# Reading a nanobody interface, substitution by substitution

A phenylalanine sits on a helix of the target, with acidic side chains on either side of it. It marks the site studied here on a halobacterial output domain-containing protein from Halalkalicoccus. Every structure and binding outcome below is computed, and nothing has been measured.

Target sequence: MNANSPPDLIHRVEYDDREDLAFTVIDAVARASGLPHAEIGPLNDVLDPEALCDLFGPRADGQRRTGGTVSFGFEGYQVTIDAVEREVLVYG

Starting nanobody (VHH): QLQLVESGGGLVQAGGSLRLSCTASGSIAYAGWFRQGPGKEREFVAYINLRSGRTYYADSVKGRFTISRDNAKNTLYLQMNSLKSEDTAVYYCAAWLRPYSGSYVWGKGTRVTVSS

Structure prediction before any mutation:
């Protein structure tokens, strides 16, 4: 989170464990930008999308993820994944 | 070169069901369905990551459509239930060599018409 002057929230979407989180990010940015899904990307230039899914997915030992937040720039937006609220947030 | 061939489209009454198929000429790992209604832009319908089994659906189809795969047949399916006139479109299968990259292989499409 930027401590000085947070950008405006443009789009918010909830996710669950059955959904592909990396594609949820693509969808959230498509909605925020108005661009077609096919024109969004490439996410893998910013981070490893499968690593993102593994980080926020169920653990092999059955433990739930504790809270956590990851933020990164993508397509000119600031994208935040909030594990407590289970949301993808797109800021302008 | 990877080729995708859709089938299973047709005329169906509102409230009915259809199952679309997409057969790939080679291995695929990331795939989905898009559709284009009359006078509209092509829009996303459903996605599956075939390595993890995780999916994603457009809001307009959640709870009504299910994407799946038969690995033995190298075939993707879209089970469409509770069809509405708004679902009338040409449905396209799509595959990505790298997910989230915008590099797609598209099928030629199969027409679905939902009558009231």
């Amino acid at each position: 989170m930027n401590a000085n002057s947070p950008p405006d929230l443009i789009h918010r979407v909830e996710y669950d464990d059955r959904e592909d989180l990396a594609f949820t990010v693509i969808d959230a940015v498509a909605r925020a930008s108005g661009l077609p899904h096919a024109e969004i990307g490439p996410l893998n230039d910013v981070l490893d999308p499968e690593a993102l899914c593994d980080l926020f997915g169920p653990r092999a030992d059955g433990q739930r993820r504790t809270g956590g937040t990851v933020s990164f720039g993508f397509e000119g937006y600031q994208v935040t994944i909030d594990a407590v609220e289970r949301e993808v947030l797109v800021y302008g | 070169q990877l080729q995708l061939v859709e089938s299973g489209g047709g005329l169906v009454q509102a409230g009915g069901s259809l199952r679309l198929s997409c057969t790939a000429s080679g291995s695929i790992a990331y795939a989905g369905w898009f559709r284009q209604g009359p006078g509209k832009e092509r829009e996303f319908v459903a996605y599956i990551n075939l390595r993890s089994g995780r999916t994603y659906y457009a809001d307009s189809v959640k709870g009504r459509f299910t994407i799946s795969r038969d690995n033995a047949k190298n075939t993707l399916y879209l089970q469409m239930n509770s069809l509405k006139s708004e679902d009338t479109a040409v449905y396209y299968c799509a595959a990505w060599l790298r997910p989230y990259s915008g590099s797609y292989v598209w099928g030629k499409g199969t027409r679905v018409t939902v009558s009231s």

Residues are numbered sequentially along each chain, not by an antibody scheme. All substitutions are in the binder, whose variable loops are CDR1, CDR2 and CDR3. Each trial is built on the running best and compared with it.

## Trial 1

What does R51→S/G102→F do in CDR2 and CDR3?

Result: The modelled interaction gets weaker, so the start remains the running best. S51 loses the arginine's salt bridge to target E50. F102 rests against target A38, where glycine only grazes A38 and I40. Either substitution could be responsible.

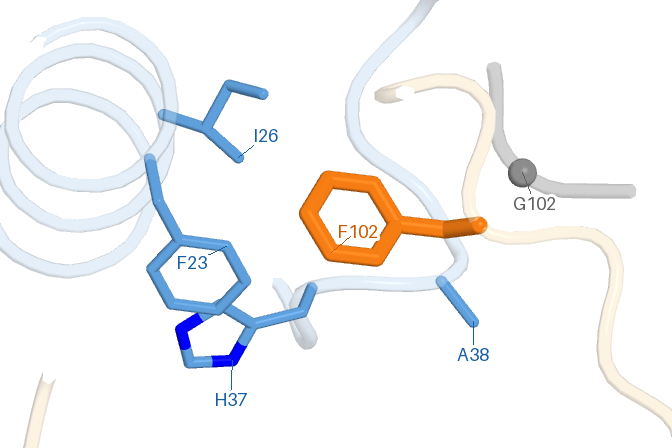
G102→F near target F23, I26, H37 and A38, with the old side chain gray, the new one orange and target residues blue. In every panel, a dashed line is a polar contact in that particular model; only those that persist from model to model count as bonds in the text.

## Trial 2

How does R51→V/Y56→S fare, in CDR2 and the strand leaving it?

Result: It is predicted to bind worse and is set aside. Y56 lies across target E19, F23, T24 and D27 and hydrogen-bonds to D27. Serine keeps the F23 contact and bonds to target T24 and the D20 backbone, but falls short of E19 and D27, a plausible cost. Binder positions 51 and 30 also lose their links to target E50.

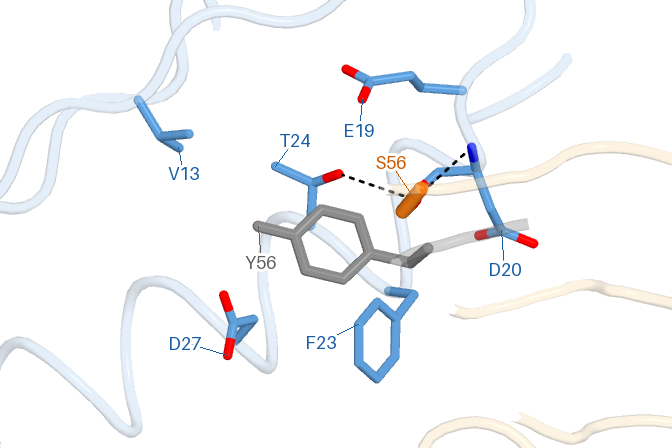
Y56→S with target E19, D20, F23, T24 and D27.

## Trial 3

What happens when Y30→K/N49→K puts lysines in CDR1 and CDR2?

Result: Predicted binding is far worse, and the pair is dropped. In the running best, Y30 hydrogen-bonds to target E50 and N49 to target D20. Lysines might seem to suit these acids, but the variant cannot be placed reliably on the target, so its contacts offer no explanation.

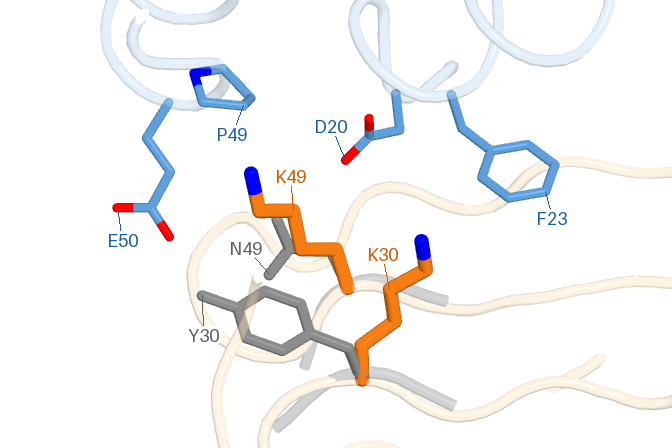
Y30→K/N49→K laid onto the earlier pose, near target D20, F23, P49 and E50.

## Trial 4

Does R51→K, which keeps the positive charge, change anything?

Result: The modelled interaction stays about the same, and R51 is retained. Arginine forms a salt bridge with target E50, while lysine finds no lasting partner. This suggests that the bridge contributes little, as is common for ion pairs exposed to water.

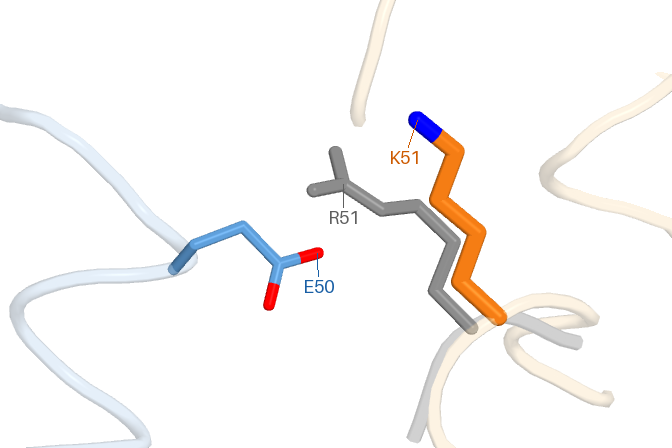
R51→K beside target E50.

## Trial 5

What follows from Y30→A in CDR1?

Result: The variant is predicted to bind better and becomes the running best. Alanine gives up the tyrosine's hydrogen bond to target E50 without a replacement, and binder N49 loses its bond to target D20. The contacts do not explain the gain, though a small side chain may let the neighboring loops settle more comfortably.

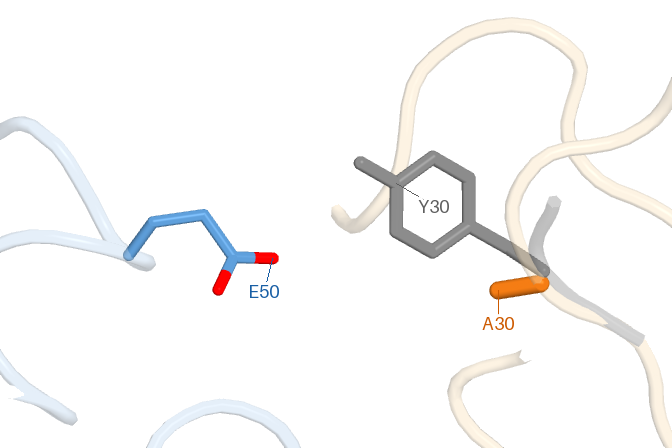
Y30→A beside target E50.

## Trial 6

How does the interface respond to Y56→E/Y104→L?

Result: The modelled interaction gets much weaker, and neither substitution is kept. The binder adopts a different pose. E56 leaves the patch around target F23 for L47 and the D48 backbone, while CDR3 position 104 leaves target A38 and only brushes D61. Repulsion between glutamate and target E19 and D27 is a plausible cause, although it is not tested alone.

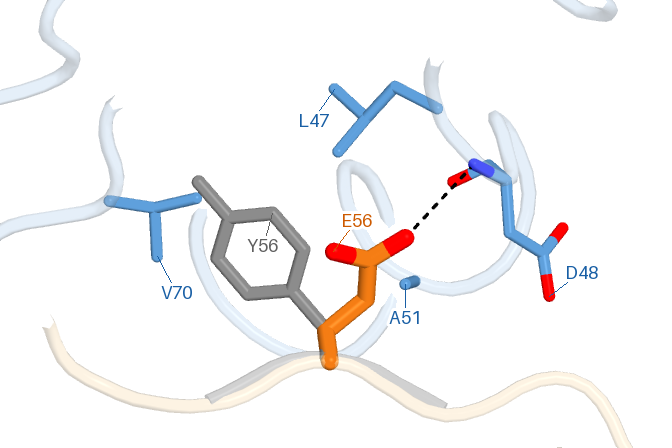
Y56→E, with the old binder laid onto the new pose, near target L47, D48, A51 and V70.

## Trial 7

What does exchanging aromatic rings, Y100→W, do in CDR3?

Result: Tryptophan is predicted to bind far worse, so Y100 stays. Both residues hydrogen-bond to target D20, pair with the L43 backbone and contact A22, I26 and P49. Tryptophan, however, loses target F23 and meets E50. Binder N49 regains its bond to D20 without rescuing the variant, so the tyrosine's particular fit, including against F23, appears important.

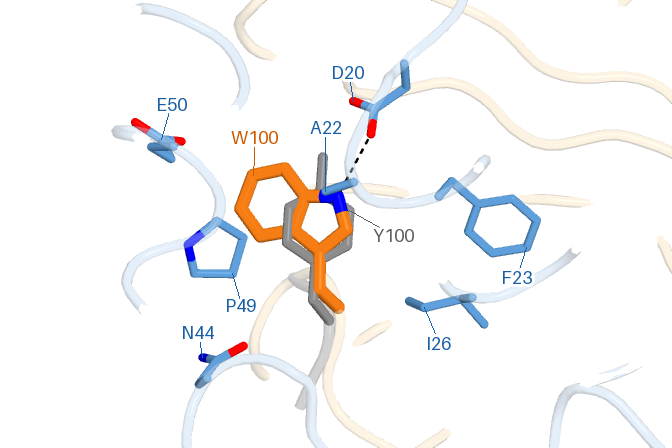
Y100→W among target D20, A22, F23, I26, P49 and E50.

## Trial 8

What is the effect of A29→S/W96→S/R98→N/P99→Y across CDR1 and CDR3?

Result: The modelled interaction weakens, leaving the running best unchanged. S96 loses the tryptophan's contact with target F23. Y99 leans on target E50, which proline only skims. Positions 29 and 98 have no stable contacts before or after, but could affect loop shape. No single cause can be assigned.

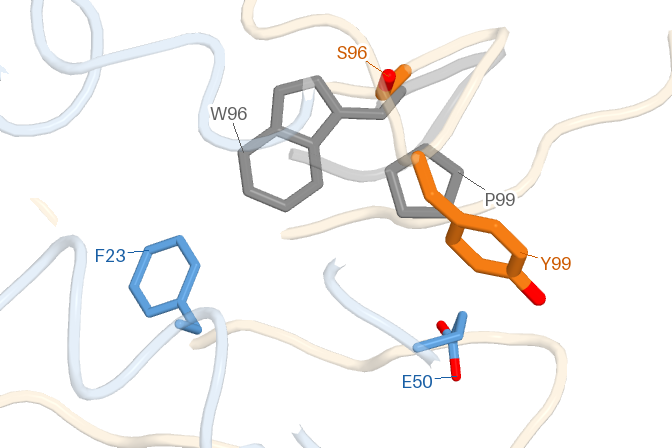
W96→S/P99→Y with target F23 and E50.

## Trial 9

How does I28→T/R54→S/W96→S/P99→Y compare?

Result: This variant is predicted to bind much worse and is discarded. In CDR2, R54 lies along the target loop from D17 to D20, whereas serine contacts and bonds to D20 alone. Binder T55 loses its backbone bond to target R18, and position 96 again loses target F23. Positions 28 and 99 make little or no contact either way. A looser hold on the target loop may contribute.

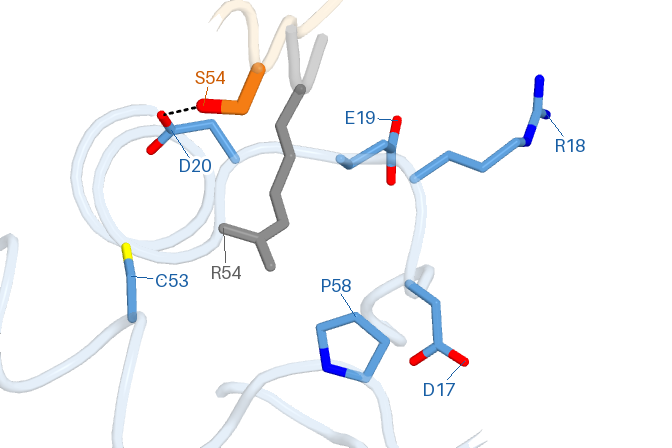
R54→S along target D17, R18, E19 and D20.

## Trial 10

What comes of Y47→R/R54→F/S101→R/Y104→F, around CDR2 and in CDR3?

Result: A far weaker modelled interaction rules out this set. Beforehand, Y47 rests on target D20 and F23, R54 follows the target loop, S101 grazes target P42 and N44, and Y104 meets target A38. The variant has no trustworthy pose, so the damage cannot be traced to one position.

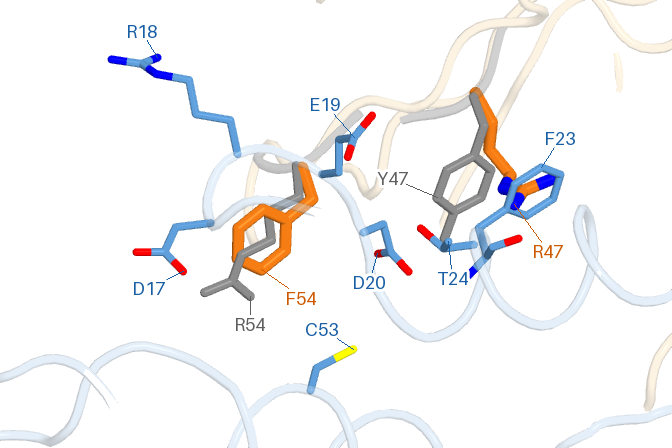
Y47→R/R54→F laid onto the earlier pose, near target R18, E19, D20 and F23.

## Trial 11

What happens with R54→N/T55→M/Y56→Q/P99→R?

Result: Binding is predicted to be far worse, and the running best stands. N54 only skims the target loop, and M55 keeps the backbone bond to target R18 but not D20. Q56 bonds to target T24 and the D20 backbone but loses D27. R99 gains a salt bridge to target E50, and binder Y47 and N49 gain bonds to D20. These new polar contacts apparently cannot make up for the losses.

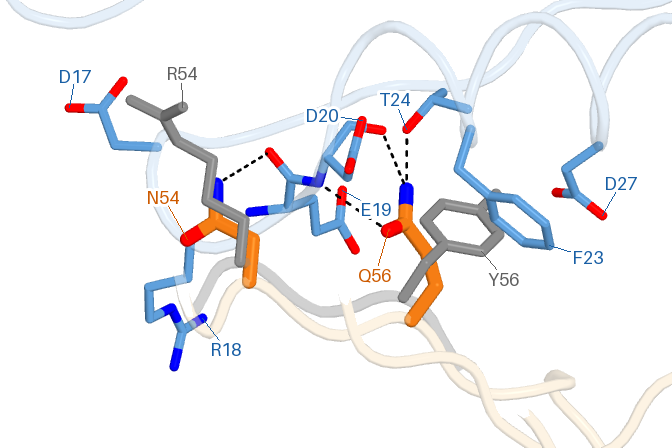
R54→N/Y56→Q with target R18, E19, D20, F23, T24 and D27.

## Trial 12

What does Y47→I/Y56→R do on the strands flanking CDR2?

Result: The modelled interaction gets stronger, and both substitutions enter the running best. R56 still lies against target F23, T24 and D27, but adds salt bridges to E19 and D27 and hydrogen bonds to T24 and the E14 backbone. Its long stem and charged tip seem to suit this acidic patch, despite the like charge of target R31 nearby.

I47 keeps target F23 and loses D20, while binder F34 picks up target A38 and N49 bonds to D20. Arginine is the likelier source of the gain, but is not tested alone.

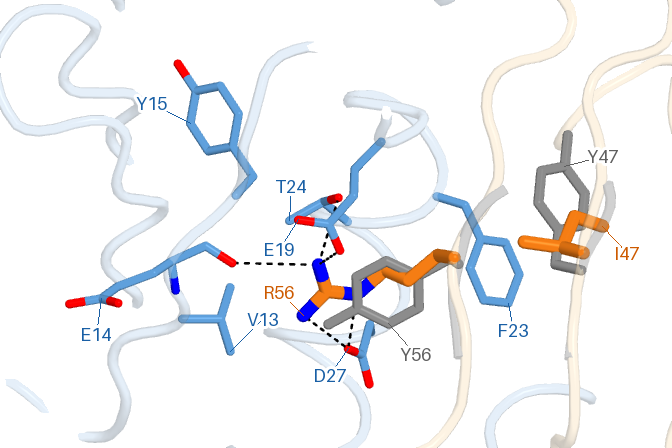
Y47→I/Y56→R with target E14, E19, F23, T24 and D27.

## Trial 13

How does R54→S/R56→Y fare on this background?

Result: It is predicted to bind worse, so both arginines stay. Y56 covers the target helix and bonds to D27, but cannot form the salt bridges and loses the bond to target E14. S54 engages only target D20, where arginine also spans R18 and E19. The loss fits a preference for arginine at 56, although position 54 may share the blame.

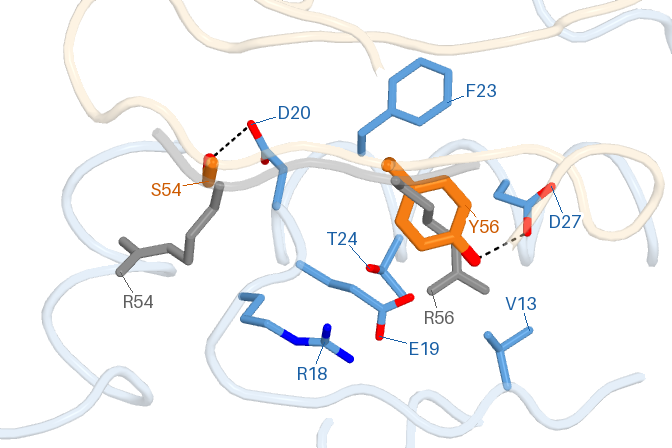
R54→S/R56→Y with target R18, E19, D20, F23, T24 and D27.

## Trial 14

What follows from I47→Y/R54→G/W96→N/G102→I?

Result: Predicted binding improves, and all four are carried forward. I102 settles against target E39, I40 and G41, a stretch that glycine hardly engages. Y47 again contacts target D20 as well as F23. Meanwhile, G54 nearly lets go of the target loop, N96 loses target F23, and binder N49 loses a hydrogen bond to target E50.

The added packing may outweigh these losses, and glycine may ease the CDR2 turn. No substitution can take sole credit, but R54 and W96 appear dispensable in this combination.

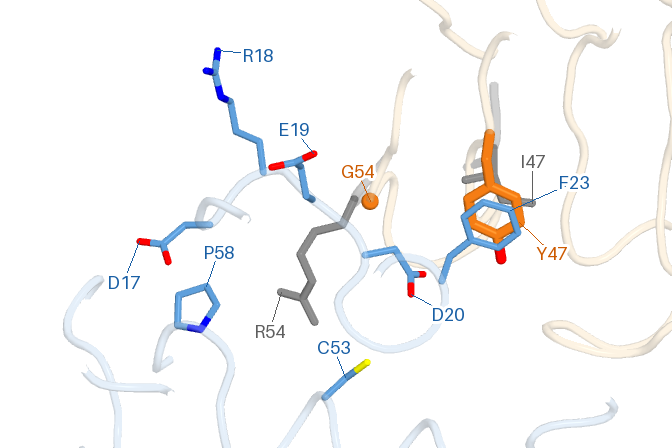
I47→Y/R54→G near target D17, R18, E19, D20 and F23.

## Trial 15

What is the effect of P99→L in CDR3?

Result: Predicted binding is essentially unchanged, and proline remains. P99 brushes target N44, and leucine brushes N44 and E50. Binder F34 gains contact with target H37, with no evident benefit. Neither proline nor leucine seems to engage the target enough to matter.

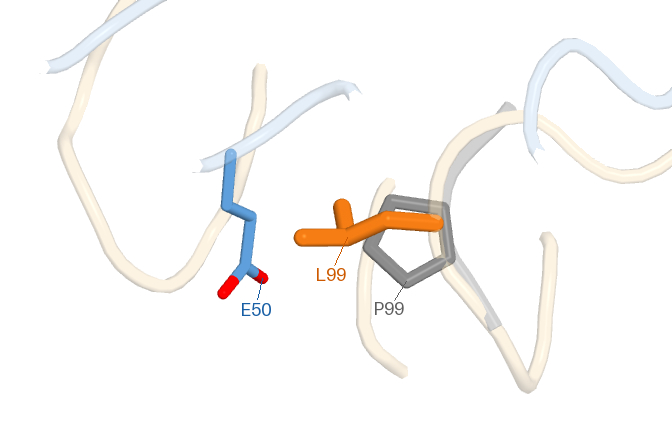
P99→L near target E50.

## Trial 16

What does N49→Q/S52→T do in CDR2?

Result: The modelled interaction holds about level, so the pair is not adopted. The longer Q49 rests on target D20 and hydrogen-bonds to E50, where asparagine only grazes D20. Position 52 makes a glancing contact with D20 either way. Once more, a polar link to target E50 seems to add little.

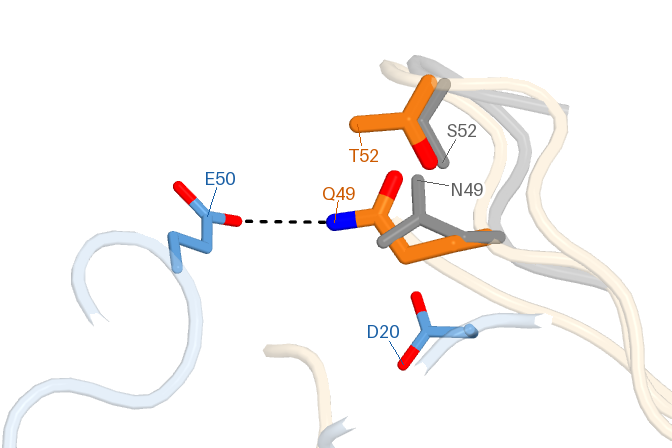
N49→Q/S52→T with target D20 and E50.

## The overall best

The design from trial 14 ranks highest and is predicted to bind far better than the start. It carries Y30→A/R54→G/Y56→R/W96→N/G102→I, with position 47 back at tyrosine.

Final sequence: QLQLVESGGGLVQAGGSLRLSCTASGSIAAAGWFRQGPGKEREFVAYINLRSGGTRYADSVKGRFTISRDNAKNTLYLQMNSLKSEDTAVYYCAANLRPYSISYVWGKGTRVTVSS

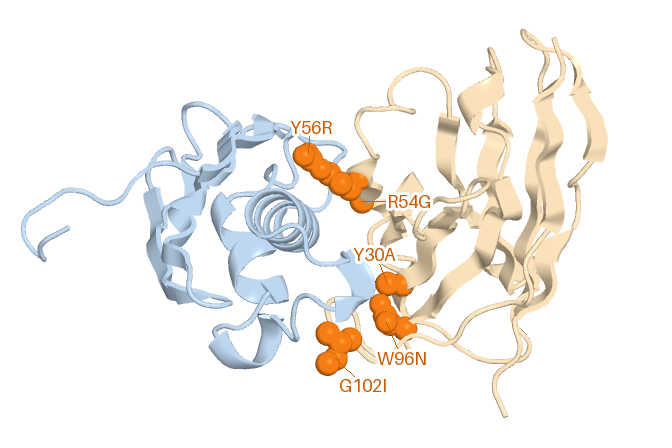
The whole final complex, with the target pale blue, the binder pale orange and side chains that differ from the start as orange spheres.

## What this target wants

The predictions favor a binder that surrounds target F23, here with the rings of F44, Y47 and Y100 and the stem of R56. Tyrosine at 100 has the most direct support: it fits against the target helix while bonding to D20, and even tryptophan is a poor replacement.

At binder position 56, the models favor a long, positive side chain that reaches target E19 and D27. Nearby, binder D59 pairs with target R31. Backbone bonds from binder T55 to target R18 and D20, and from Y100 to target L43, probably help hold the pose. Along target A38 to G41, the best design offers nonpolar surface through I102, Y104 and W106. Alanine is favored over tyrosine at binder position 30.

The predictions argue against tryptophan at 100. Less firmly, because they come in combinations, they also disfavor glutamate, serine or glutamine at 56, phenylalanine at 102, and changes that disturb the T55 backbone bonds. Polar contacts with target E50 bring no evident reward. Positive charge is no general remedy on this acidic surface either: it appears to help where the side chain both packs well and reaches its partners.